The target is a DUF1653 domain-containing protein.

Target sequence: MQPAAGIYRHYKGQRYRVLGTAQHSETMEPLVVYQALYGDFGLWVRPATMFCETVELDGEPLPRFALEQAETTPADDHTASVADREDPQR

Starting binder sequence: GPEYYRDYLLPLHYKTLDGEMVEVPASPRVDENGEPVDPGALKLKPKSEAQLQEIIRAVFAAERAEQ

In silico complex, binder last:
Amino acid sequence: MQPAAGIYRHYKGQRYRVLGTAQHSETMEPLVVYQALYGDFGLWVRPATMFCETVELDGEPLPRFALEQAETTPADDHTASVADREDPQR
Amino acid sequence: GPEYYRDYLLPLHYKTLDGEMVEVPASPRVDENGEPVDPGALKLKPKSEAQLQEIIRAVFAAERAEQ
């Protein structure tokens, strides 16, 4: 199971950015790599099953981490200004 | 052994651009009393901000390669 990269909200209100998934070198168990968007902005890992599980709050099922914004392919995050500079307008 | 294995998922290994496997220590989240709050979650302890950024890039690159 591999959660999408993006911004997630923990059910207690804090936000995290999922960066990707790693494999445990011995078990091959997938581990989600994510970063806190608060405090010291620390980098965390946990088993993907635990990241994706449902918890109960006052008898109501909630995702432990709810996806708020999926990250798409970042290939176009780079500016095209270098190409524009090499083809100067007159 | 397997039992040491279940005590914590440590340490995280990532591959540098040169192909070298590098180990990053990690530790559990603790509360104000020093007790583990979330034993499934481990906080990475990079040695520097530069290593932190290298880990982020390595995870991102590995995610792309699996696509």

All structures and changes in binding described here were computed, not measured.

## Variant 1

D38G/L42S/I55V changed three binder residues: loop residue Asp38 had formed a salt bridge with target Arg46, strand residue Leu42 had backbone-paired and packed with target Val45, and helix residue Ile55 had touched target Leu43. The modeled complex was greatly destabilized, so the starting design remained the parent. No reliable pose emerged; losing a charge pair and hydrophobic bulk together may explain why.

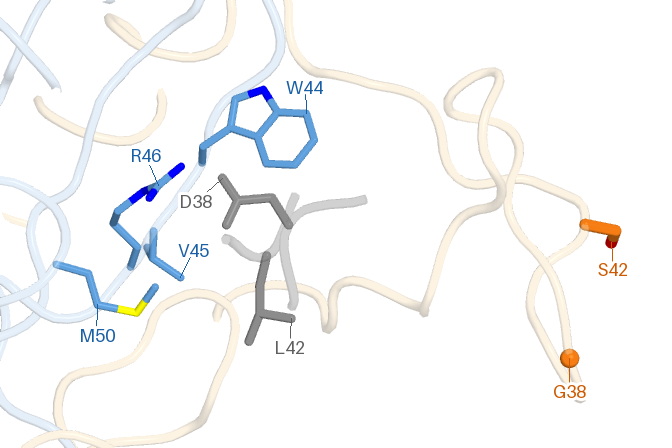
L42S and D38G overlaid on the parent's pose near target Val45 and Arg46, with old side chains gray, new ones orange and target residues blue. Dashes in these pictures mark polar contacts in a single prediction; the text goes by what most predictions agree on, which may be fewer bonds.

## Variant 2

A41T/V59A replaced loop residue Ala41, which rested on target Trp44, and helix residue Val59, which covered target Leu19, Gly20 and Val33. The variant was predicted to bind far less tightly than the parent. Its placement was uncertain, but threonine may have crowded the tryptophan while alanine underfilled the hydrophobic patch.

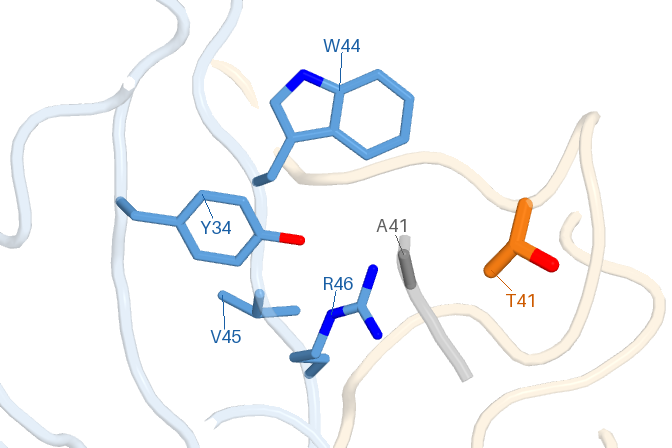
A41T overlaid on the parent's pose near target Tyr34 and Trp44.

## Variant 3

Y5E/K43G replaced the binder's Tyr5, a loop residue without steady contacts, and Lys43, a strand residue that salt-bridged target Asp40 and lay against target Trp44. Predicted binding was severely impaired, with no dependable pose. Glycine supplies neither side-chain interaction and may also have loosened the strand.

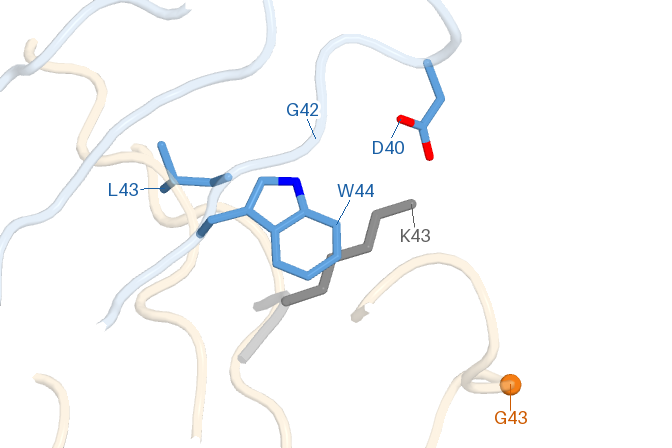
K43G overlaid on the parent's pose near target Asp40 and Trp44.

## Variant 4

In L9P/A26G/L42V, only binder Leu42 had held a steady contact, with target Val45. When these replacements were modeled, the complex was destabilized and its geometry unclear. A shorter side chain at 42 or a flexible glycine in the binder's second strand could have been responsible.

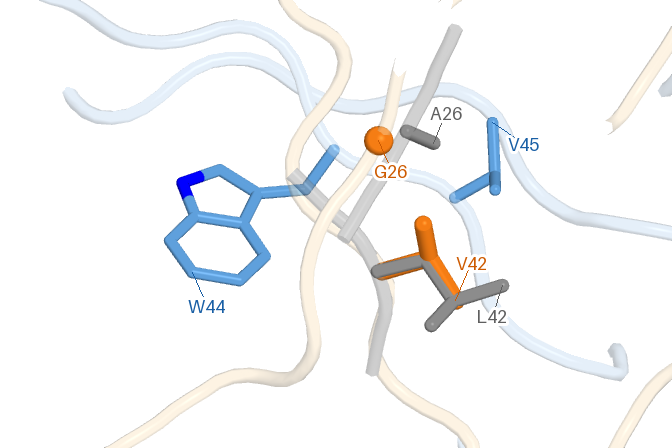
L42V and A26G with target Trp44 and Val45.

## Variant 5

R29M/I55Y/I56T removed a loop arginine that hydrogen-bonded to target Tyr16 and touched target Trp44, plus helix isoleucines contacting target Leu43 and Leu19. The computed complex bound less tightly than the parent's. No pose was trustworthy, though bulky tyrosine and polar threonine plausibly suited those leucines poorly.

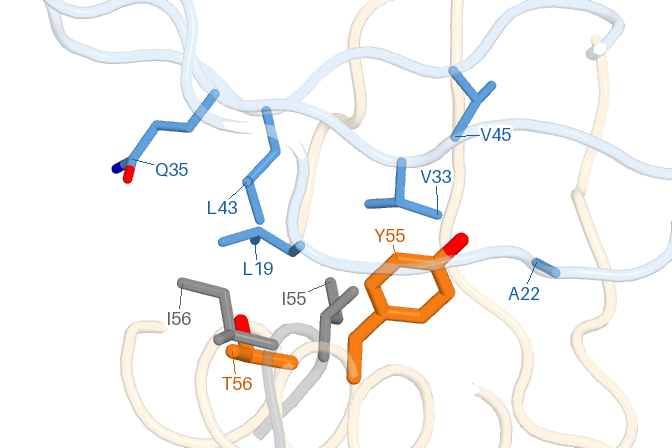
I55Y and I56T near target Leu19, Val33 and Leu43.

## Variant 6

A41T/L42I/V59A combined variant 2's replacements with a change to the leucine paired with target Val45. Binding was again predicted to be severely impaired. The pose stayed unresolved, and isoleucine, although generally comfortable in strands, provided no rescue.

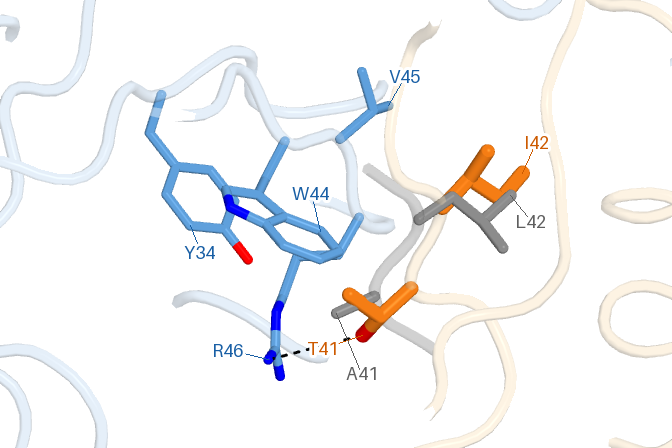
A41T and L42I near target Trp44 and Val45.

## Variant 7

H13R/D38L/K43A changed a first-strand histidine that grazed target Ser25 and the binder's salt-bridge partners for target Arg46 and Asp40. Modeling gave a strongly destabilized complex without a settled pose. Removing both charge pairs was a likely cause.

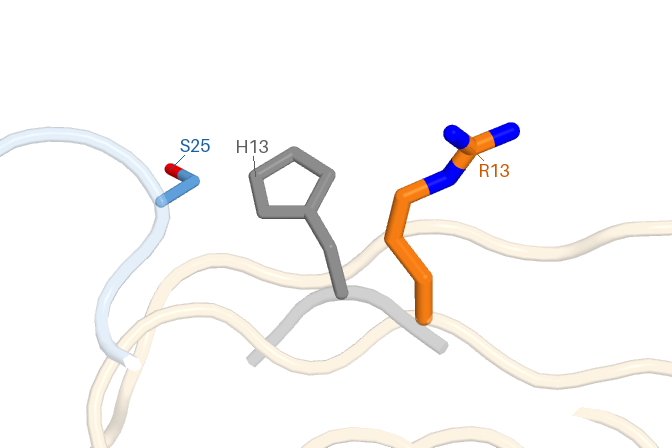
H13R overlaid on the parent's pose near target Ser25.

## Variant 8

G40S/I56H/R64L altered a loop glycine that skimmed target Val45, Arg46, Pro47 and Met50, and helix residues resting on target Leu19 and Pro74. The variant was predicted to bind much less tightly and could not be placed reliably. Histidine may have been too polar to face leucine.

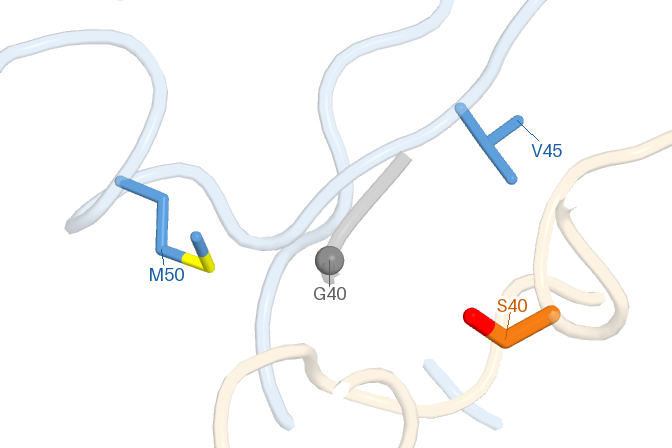
G40S overlaid on the parent's pose near target Val45 and Met50.

## Variant 9

Y5H/L42P changed binder Tyr5, which lacked a steady partner, and binder Leu42, paired with target Val45. Computed binding was heavily impaired, leaving no clear pose. Proline has no backbone NH and probably disrupted the strand pairing.

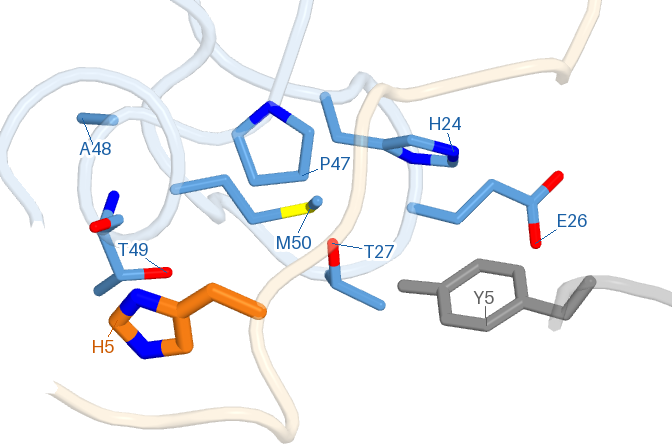
Y5H overlaid on the parent's pose near target His24, Glu26 and Pro47.

## Variant 10

L44F/R64K/E66L replaced binder Leu44, which backbone-paired with target Leu43 and touched target Leu43 and Val45, along with helix residues contacting target Pro74 and, faintly, Gln2. The modeled complex was greatly destabilized. Phenylalanine may have been too large, but there was no credible pose to confirm that.

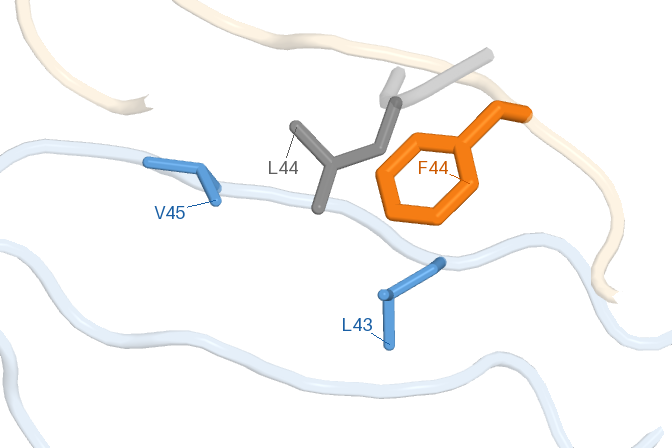
L44F near target Leu43 and Val45.

## Variant 11

Y5R/G40E/L42I revisited the binder's unengaged Tyr5, its Gly40 near target Met50, and its Leu42 against target Val45. Predicted binding was far weaker than the parent's, with an undetermined pose. As in variant 8, the loop may have needed a backbone shape that glycine adopts easily.

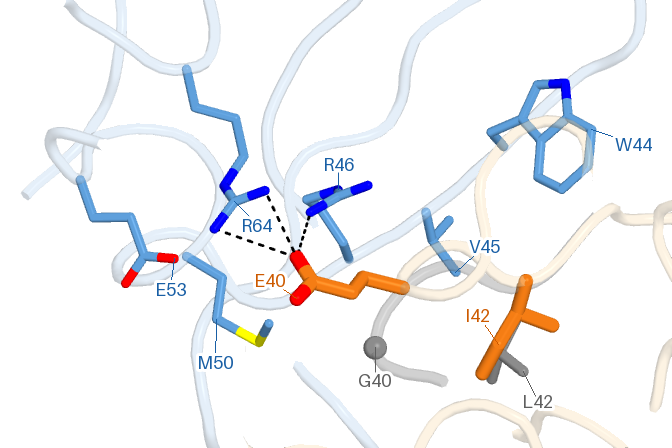
G40E and L42I near target Val45, Arg46 and Met50.

## Variant 12

F60V/E66R changed the binder's helix, where Phe60 lay against target Pro74 and Glu66 brushed target Gln2. Predicted binding improved, and this variant became the parent.

The pose shifted: binder Val60 met target Leu19, Arg66 still only brushed target Gln2, and binder Leu44 lost its packing against target Val45. The smaller valine may have let the helix settle better, although neither replacement was tested alone.

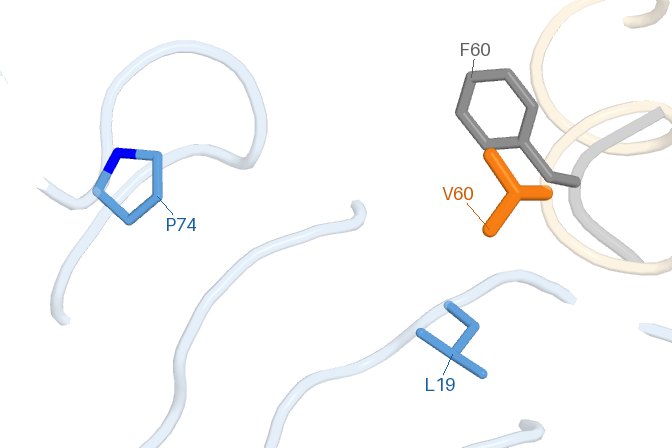
F60V with target Leu19 and Pro74.

## Variant 13

L9P/Y14L/M21V replaced a loop leucine that grazed target Glu26 and two residues of the binder's first and second strands that lacked steady contacts. The modeled complex was stabilized, and all three were carried forward.

In a shifted pose, binder Pro9 lightly touched target His24 and Glu26, Leu14 skimmed target Gln23 and Leu31, and Val21 packed against target Ser25. Binder His13 gained backbone hydrogen bonds to target Ser25, and binder Tyr8 a hydrogen bond to target Glu29. Some packing against target Leu43 and Val45 was lost, perhaps outweighed by the new backbone pairing. L9P had also appeared in variant 4, so a losing combination need not condemn each member.

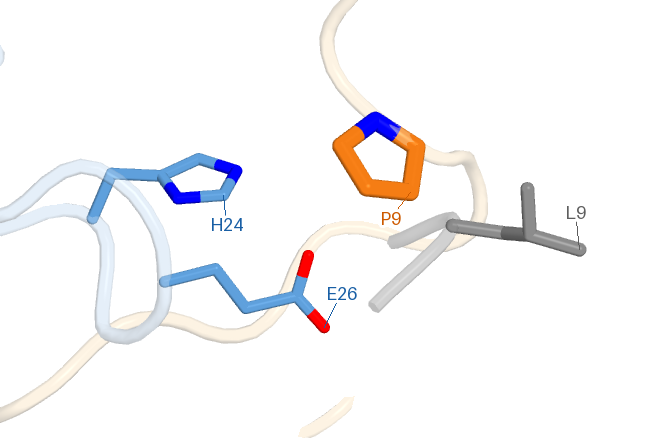
L9P near target His24 and Glu26.

## Variant 14

G40P/L42V/V59I changed the glycine near target Met50, the leucine paired with target Val45, and the valine over target Leu19, Gly20 and Val33. The variant was predicted to bind less tightly, so the parent was kept.

Binder Pro40 packed against target Met50, Val42 paired and packed with target Val45, and Ile59 covered the same patch. However, binder Asp38 lost its salt bridge to target Arg46, possibly because proline reshaped the loop.

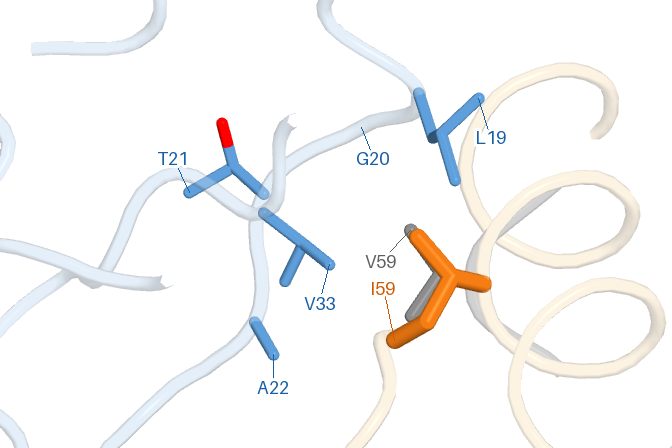
V59I near target Leu19, Gly20 and Val33.

## Variant 15

Y8D/T16F/L52D replaced a loop tyrosine that contacted target His24, Thr27 and Leu31 and hydrogen-bonded to target Glu29, an unengaged first-strand threonine, and a helix leucine grazing target Leu43. Computed binding improved, making this the parent.

Binder Asp8 made no steady contact and Asp52 remained marginal, but Phe16 packed against target Ala22. Binder Leu12, Leu14 and Leu42 gained packing against target His24, Ala22 and Val45, respectively. Better hydrophobic coverage along the first strand probably compensated for the tyrosine, though no single replacement can be credited.

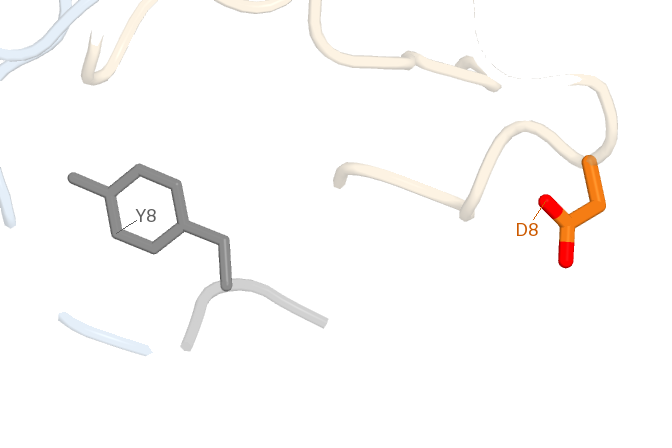
Y8D with the old binder overlaid on the new pose and no target residue near enough to draw.

## Variant 16

L42V/D52F/V60R changed binder Leu42, paired and packed with target Val45, Asp52, at the edge of target Leu43, and Val60, by then without a steady partner. The modeled complex was destabilized, and the parent stayed.

Binder Phe52 packed against target Leu43 and Arg60 salt-bridged target Glu71, while Val42 kept its backbone bond but lost its packing. That loss may have mattered, but valine did pack in variant 14, so the contacts do not fully explain the result.

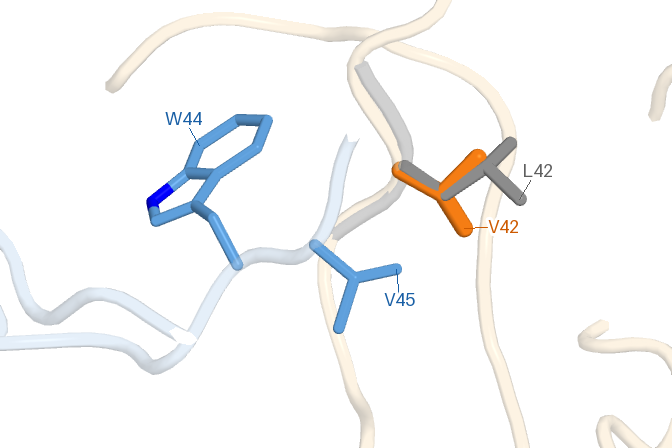
L42V near target Trp44 and Val45.

## Variant 17

D38E/K43R exchanged the binder's salt-bridge partners for target Arg46 and Asp40, the lysine also having touched target Trp44. Predicted binding was about as tight as the parent's, and the parent was retained.

Both bridges survived, binder Arg43 touched target Gly42 and Trp44, and binder Leu44 also reached that tryptophan. Preserving the charges appeared sufficient, and the added contacts brought no evident benefit.

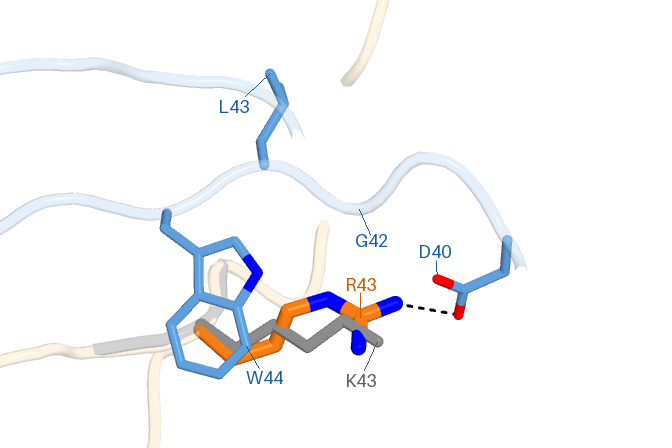
K43R near target Asp40, Gly42 and Trp44.

## What the predictions favor

The best design was variant 15, which combined F60V/E66R, L9P/Y14L/M21V and Y8D/T16F/L52D. It had a confidently modeled interface and was predicted to bind far better than the starting design.

Final sequence: GPEYYRDDPLPLHLKFLDGEVVEVPASPRVDENGEPVDPGALKLKPKSEAQDQEIIRAVVAAERARQ

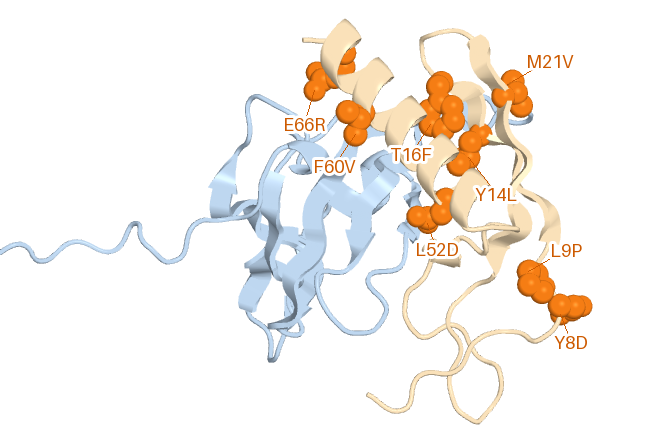
The final complex, with the target pale blue, the binder pale orange and side chains that differ from the start as orange spheres.

The predictions favor backbone pairing with two stretches of this target. Binder Leu42 and Leu44 pair with target Val45 and Leu43, while binder His13 and Lys15 pair with target Ser25 and Gln23, supported by hydrophobic side chains at binder positions 12, 14 and 16.

They also favor an acid at binder position 38 for target Arg46, a long basic residue at 43 for target Asp40 and Trp44, and a small alanine at 41. On the helix, aliphatic residues at 55, 56 and 59 cover target Leu43, Leu19, Gly20 and Val33, and the best design has valine at 60 and an arginine at 66 that hydrogen-bonds to target Gln2.

They argue against removing the salt-bridge charges, replacing binder Gly40 or Leu42, enlarging 41 or 44, making 56 polar, or resizing 59. Each of these cautions rests on replacements made in combination.